# Binding the strand edge and greasy pocket of RbfA

This site poses a mixed problem. Part of it is an open strand edge, whose backbone wants hydrogen-bonding partners. Next to that edge lies a greasy patch that rewards well-fitted nonpolar side chains, and around both sit charged residues, many of them basic. A binder has to pair with the strand, fill the patch and answer the charge, all on one small face.

The target is ribosome-binding factor A (RbfA) from a Gemmatimonadota bacterium, a protein that helps bacteria mature their small ribosomal subunit. The binder is a 76-residue minibinder that offers a three-stranded sheet and a helix. Every structure and every outcome here is computed, not measured in a lab.

Target sequence: MPHRYRRADRVDALLKQEIARVMREEVKDPRVGFATVMDVASSPDLRHARIYVSVMGTETEKEETLSALRSASGFVRARVGEEITLKHLPELHFELDRSLEKAARIDAILGGRRTPDPSEE

Starting binder: MERFIAYYSYRRADGYRILSVDLYHVYPDGREEFLNLIITPDLPSREFLERILRLLIPRYAAPGEPVSLEFERVDR

In silico complex, binder last:
Amino acid sequence: MPHRYRRADRVDALLKQEIARVMREEVKDPRVGFATVMDVASSPDLRHARIYVSVMGTETEKEETLSALRSASGFVRARVGEEITLKHLPELHFELDRSLEKAARIDAILGGRRTPDPSEE
Amino acid sequence: MERFIAYYSYRRADGYRILSVDLYHVYPDGREEFLNLIITPDLPSREFLERILRLLIPRYAAPGEPVSLEFERVDR
């Protein structure tokens, strides 16, 4: 066997694609704001998958979006399971990713000459 | 040059509209690979969407390669 480490798992890519399809086509909760699926990471036994979502907006809007996605997790899981065949269909855990938000704030700072707000987030 | 296409569509939900943006990597042979989804009821400007997508693209593009990003509306 080669000494190289494998990078992306094909299962994670398949899950990301199918989770995105269900979110695009079937999630209709008005609490869902501006959301971007950043990454999907399944556990080695495929019983759990973390879905990292970036949300733009106020902290309240982020909380509402994440709450809506978590409420929909069973629905999303069921729809994904209709389209793909896996040994185990993982439980879905939506988690907040702040990396895109931070990159957007840094980009605005670099484009402007204003002193940024010192708040901690 | 690495090519990316953002397919966008609008869908009505009860009482509001939802914009979906699907980001794809386009290979020289014409194959397209799904990379990312943005979903929003906010209906942001094209300029804002392009800024966000251009922050996402470096996750998928080879370092130092020129990048093109195209937008295409899809009916759904």

On the target, the strand edge runs through A35, T36, V37 and M38. The greasy patch includes F34, M56, L100, I106 and I109, and the basic side chains include K16, R24 and K28. The binder's strand 3 (F34 to T40) lies along the target's strand, while its helix 1 (F48 to Y60) covers the patch. Both proteins have an F34, so the text always says whose is meant.

Each round changes the best design so far. A mutation is carried forward only if it is predicted to improve on that design.

## The C-terminal tail

Round 1 is R76E. R76 is the binder's last residue, in a loop, and its positive charge sits close to the target's R24, which is also positive. The R76E mutation is predicted to spare affinity for the target, so the best design so far stays as it is. E76 makes no steady contact of its own. Removing a like charge should help in principle, but a flexible chain end may simply matter little here.

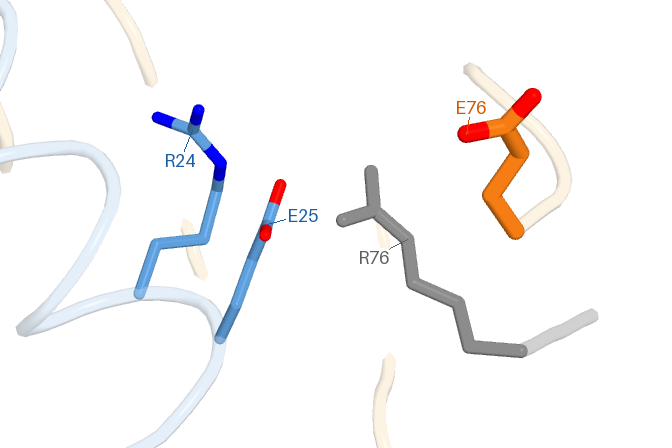
Close-up of R76E near target residues R24 and E25, with the old side chain in gray, the new one in orange and the target in blue. The close-ups each come from a single predicted structure, whose polar contacts are dashed; the text counts only contacts that most of the models share.

## Strand 3 against the target's strand and first helix

Round 2 is F34T. The binder's F34 starts strand 3 and lays its ring on the target's Q17 and A20, both on a helix. With T34 in place, target binding is predicted to be greatly diminished, and the mutation is dropped. The model no longer finds a binding position it can trust. Threonine is much smaller and has no ring, so it probably cannot cover the same surface.

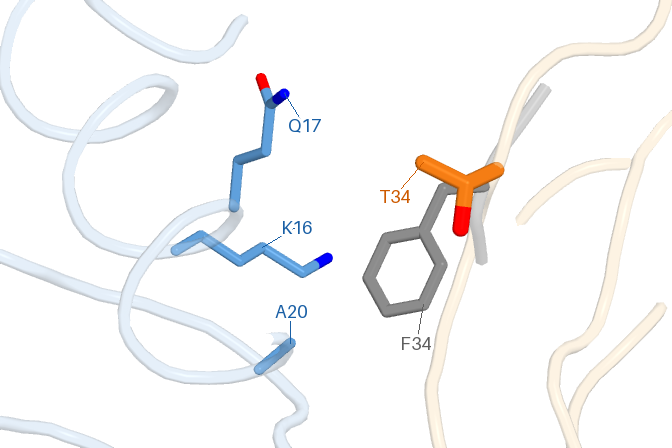
Close-up of F34T near target residues K16, Q17 and A20.

Round 3 is I38W. I38 sits mid-strand and packs against the target's F34 and T36. With I38W, the overall complex is predicted to be much more loosely bound, and the best design so far stands. The placement of the binder becomes unreliable, so there are no contacts to compare. Tryptophan is far bulkier than isoleucine, and a likely reason is that the space here is too small for it.

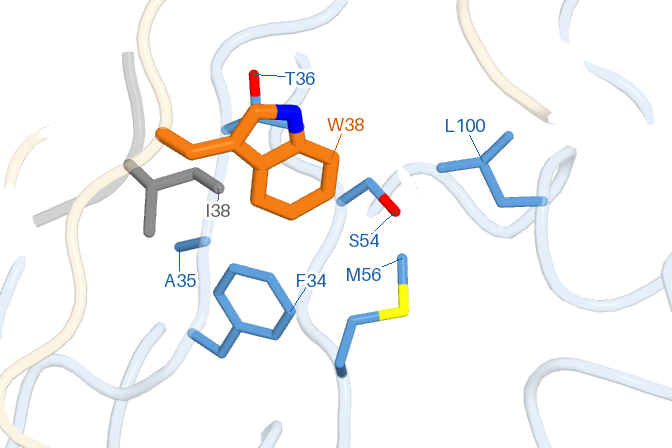
Close-up of I38W near target residues F34, A35, T36, S54, M56 and L100.

Round 4 is L37K. L37 packs on the target's A20 and R24, while its backbone pairs with that of V37. Against the target, the L37K form is predicted to perform far worse than the best design so far and is not kept. Again the model gives no dependable pose. Lysine brings a positive charge towards R24, which is also positive, and that repulsion may be part of the cause.

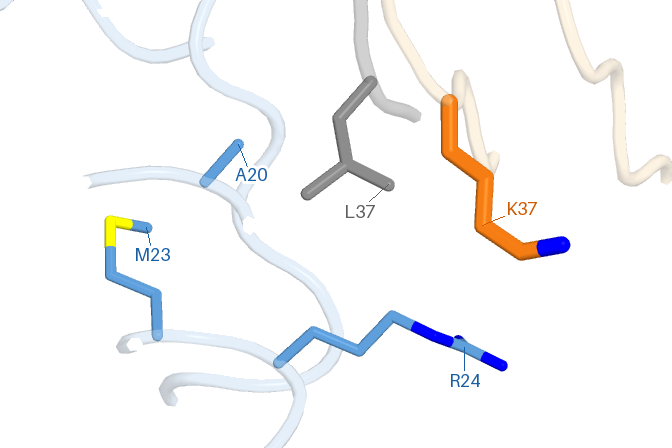
Close-up of L37K near target residues A20, M23 and R24.

## Strand 2 facing R24

Round 5 is D22E. D22 lies on strand 2, where it packs on the target's R24 and forms a salt bridge with it. The D22E mutation is predicted to spare affinity, so the design does not change. E22 keeps both the packing and the salt bridge. The two acids carry the same charge and differ only in length, which probably explains the small effect.

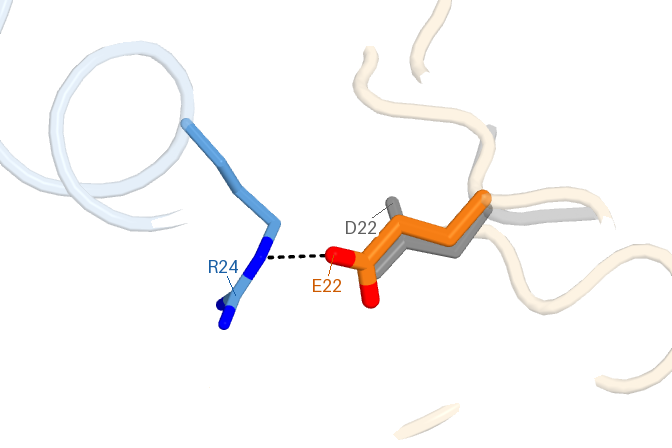
Close-up of D22E near target residue R24.

## Strand 3 and helix 1, side by side

Round 6 is L37F, a second change at the position that packs on A20 and R24 and pairs with V37. Target binding is predicted to be greatly diminished with F37, and leucine stays. The predicted pose is not one to rely on. Phenylalanine is nonpolar like leucine, so lost greasiness is not the issue; its larger ring may not fit.

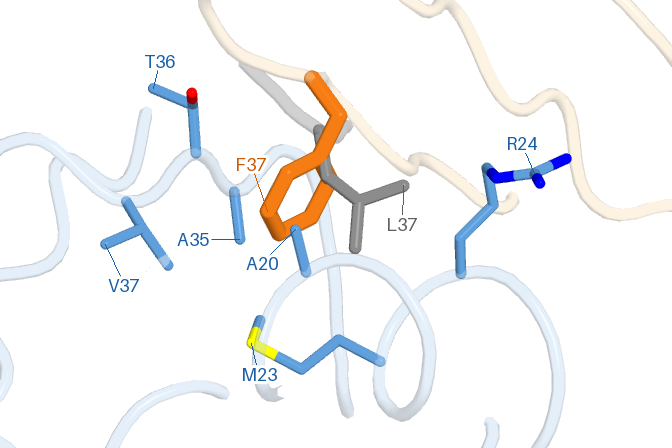
Close-up of L37F near target residues A20, M23, R24, A35, T36 and V37.

Round 7 is L56F. L56 is on helix 1 and packs on the target's T36, M38 and L100. With L56F, the overall complex is predicted to be much more loosely bound, and the mutation is rejected. Yet F56 touches the same three residues, and the only recorded loss is the packing of the binder's I39 on A35. The contacts hardly account for so large a drop, though crowding by the bigger side chain is possible.

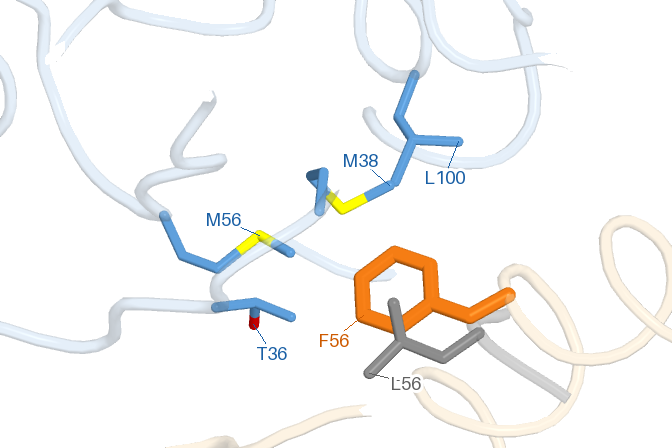
Close-up of L56F near target residues T36, M38, M56 and L100.

Round 8 is L35Y. L35 is on strand 3, and only its backbone engages the target, through a hydrogen bond to K16. Against the target, the L35Y form is predicted to perform worse than the best design so far, which remains in place. The backbone bond survives, but two contacts elsewhere vanish: Y16's hydrogen bond to the backbone of K28 and R51's salt bridge with D107. Why a change here should disturb them is not clear from the model.

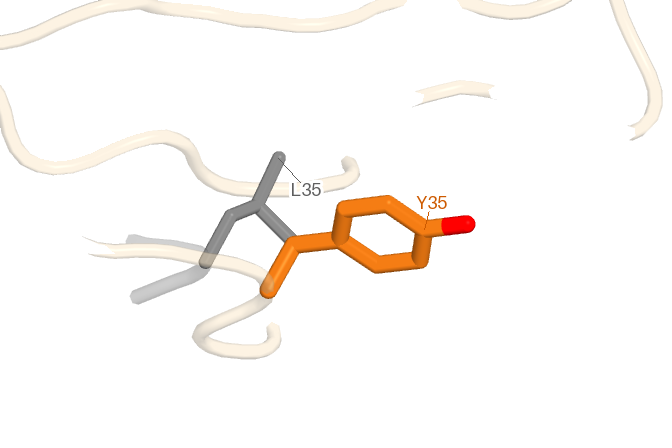
Close-up of L35Y, with no target residue close enough to be drawn.

Round 9 is I38K, which returns to the residue that packs on the target's F34 and T36. The I38K mutation is predicted to compromise affinity severely, and isoleucine stays. The model cannot place this variant with any certainty. Lysine puts a charge where a nonpolar side chain had met an aromatic ring, a poor exchange in general terms.

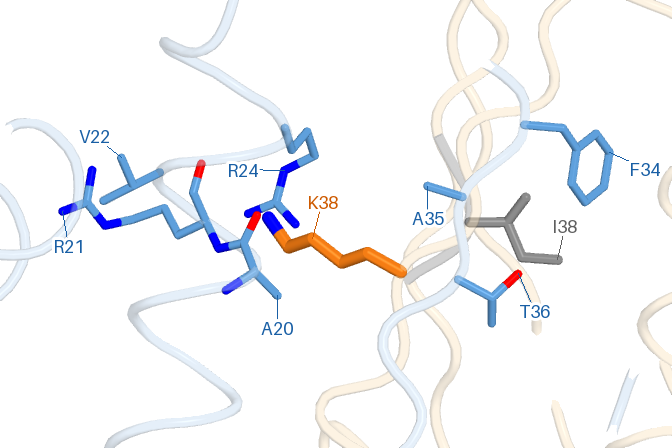
Close-up of I38K, laid onto the earlier design's pose, near target residues A20, R21, V22, R24, F34, A35 and T36.

## The middle of helix 1

Round 10 is L56H, at the helix position that packs on T36, M38 and L100. Target binding is predicted to be enhanced, so L56H is carried forward. H56 still packs on the same three residues. Around it, R11 gains a hydrogen bond to the backbone of V27, N36 packs on T36 and L37 on V37, while L55 loses L100 and R59 loses its bond to S99. Histidine's ring is smaller and more polar than phenylalanine's, which may suit this spot between a threonine and nonpolar neighbors.

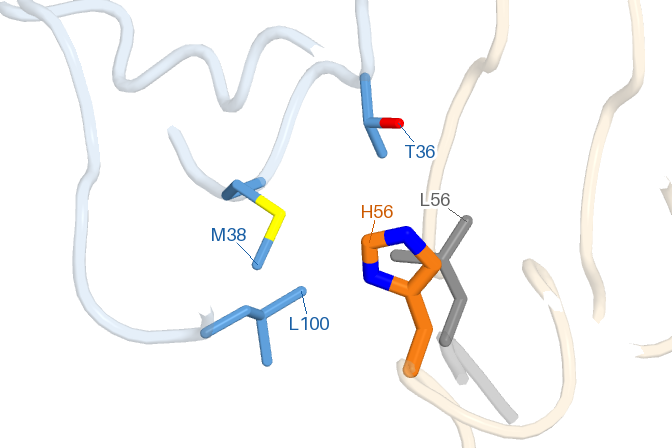
Close-up of L56H near target residues T36, M38 and L100.

Round 11 is I52L. I52 is one helical turn before H56 and packs on the target's F34 and M56. With I52L, the overall complex is predicted to be just as tightly bound, so the best design so far is unchanged. L52 holds on to both contacts, and only N36's packing on T36 is lost. The two side chains are equally greasy and close in size, so a near tie is plausible.

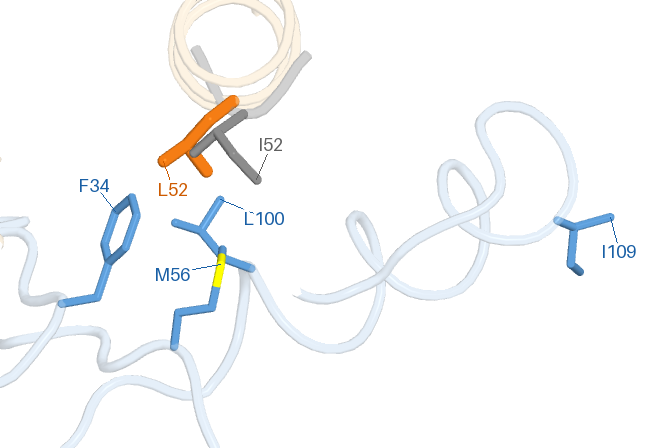
Close-up of I52L near target residues F34, M56, L100 and I109.

Round 12 is I52Y, at the same position over F34 and M56. Against the target, the I52Y form is predicted to perform better than the best design so far and takes its place. Y52 keeps both contacts, adds packing on T36 and I109, and makes a hydrogen bond to T36. Some neighboring packing disappears: I39 on A35, D42 on F34 and L55 on A104. Tyrosine probably helps by pairing a broad ring with a polar group.

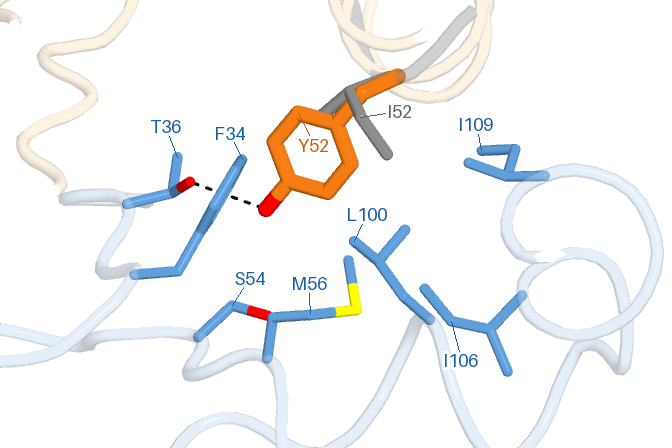
Close-up of I52Y near target residues F34, T36, S54, M56, L100, I106 and I109.

## From the outer strands back to the helix

Round 13 is S20T. S20 is on strand 2 and packs on the target's R24. The S20T mutation is predicted to spare affinity, and serine stays. T20 packs on R24 as before. Elsewhere D42 regains F34, while Y52 loses its packing on T36 and L55 loses I109. Threonine is only slightly larger than serine and keeps the hydroxyl, so little change is reasonable.

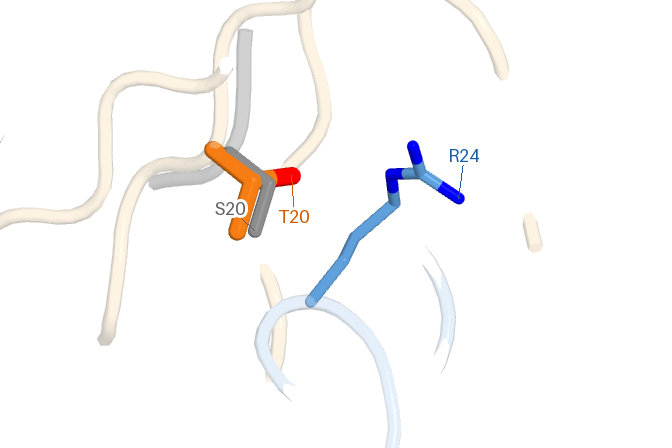
Close-up of S20T near target residue R24.

Round 14 is F48L. F48 sits near the start of helix 1 and packs on the target's F34, I109 and L110. Target binding is predicted to be diminished, so phenylalanine is kept. L48 has no steady contact with the target. Leucine is still nonpolar, but it is smaller and has no aromatic ring, and it may fall short of the surface that F48 covers.

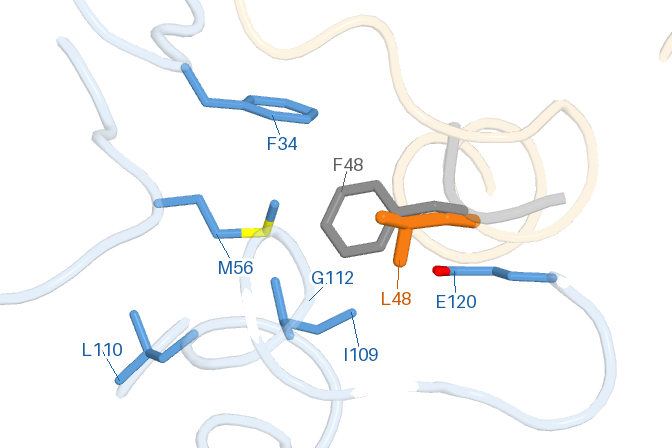
Close-up of F48L near target residues F34, M56, I109, L110, G112 and E120.

Round 15 is R11F. R11 is on strand 1, and its side chain hydrogen-bonds to the backbone of R24 and V27. With R11F, the overall complex is predicted to be more loosely bound, and the mutation is not adopted. F11 packs on R24 but cannot make those hydrogen bonds, and Y16 also loses its bond to the backbone of K28. The lost polar contacts probably outweigh the new packing.

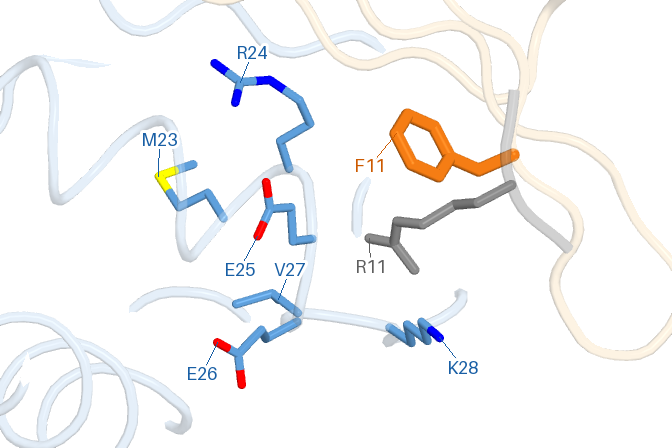
Close-up of R11F near target residues M23, R24, E25, E26, V27 and K28.

Round 16 is Y52N. Y52 packs on F34, T36, M56 and I109 and hydrogen-bonds to T36. Against the target, the Y52N form is predicted to perform far worse than the best design so far, so tyrosine stays. N52 touches only F34. R51 gains a salt bridge with D107, but that does not make up the difference. Asparagine is polar but small and has no ring, so it likely leaves much of the patch uncovered.

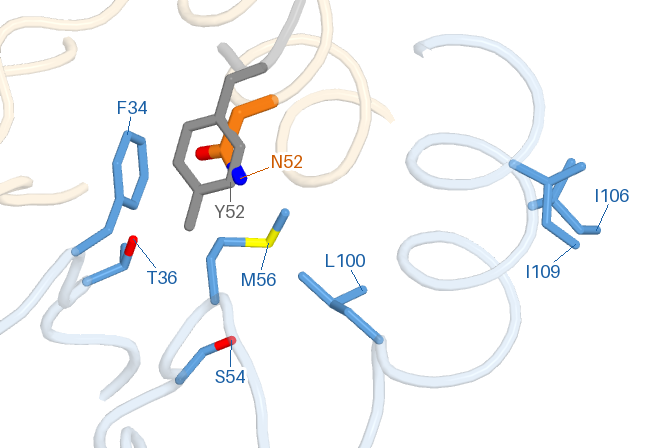
Close-up of Y52N near target residues F34, T36, S54, M56, L100, I106 and I109.

## The resulting design

The overall best is the starting binder with L56H/I52Y. It is predicted to bind far better than the start, and its modelled interface is a confident one.

Final binder: MERFIAYYSYRRADGYRILSVDLYHVYPDGREEFLNLIITPDLPSREFLERYLRLHIPRYAAPGEPVSLEFERVDR

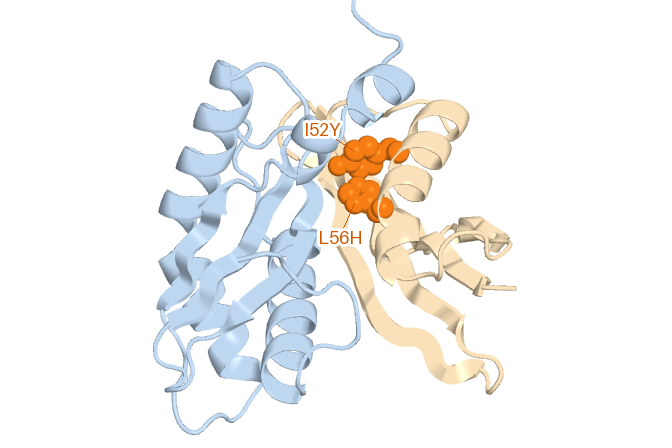
The whole final complex, with the target in pale blue, the binder in pale orange and the side chains that differ from the start as orange spheres.

## What this target wants from a binder

The predictions favor a strand 3 that pairs with the target's strand and keeps its nonpolar side chains close to their original size. Position 34 favors phenylalanine over small, polar threonine. Position 37 favors leucine over both a charge and a larger ring, and position 38 favors isoleucine over both lysine and tryptophan. Position 35 works mainly through its backbone, yet tyrosine there is still predicted to cost binding.

On helix 1, the greasy patch favors an aromatic ring at 48, at least over leucine. Position 52 favors tyrosine, which combines breadth with a hydrogen bond to T36; isoleucine and leucine rank below it, and asparagine fares badly. Position 56 favors histidine over leucine, and leucine over phenylalanine, though the contacts only partly explain that order.

Around R24, the predictions favor an acid at 22, where aspartate and glutamate are about equal, and arginine at 11 for its hydrogen bonds to the target's backbone. Position 20 accepts serine or threonine. Position 76 tolerates either charge in the starting design; in the final model R76 forms a salt bridge with E25, and glutamate has not been retried there.

What to avoid, on these predictions, is charge or extra bulk in the middle of strand 3, and small side chains where a ring covers the patch.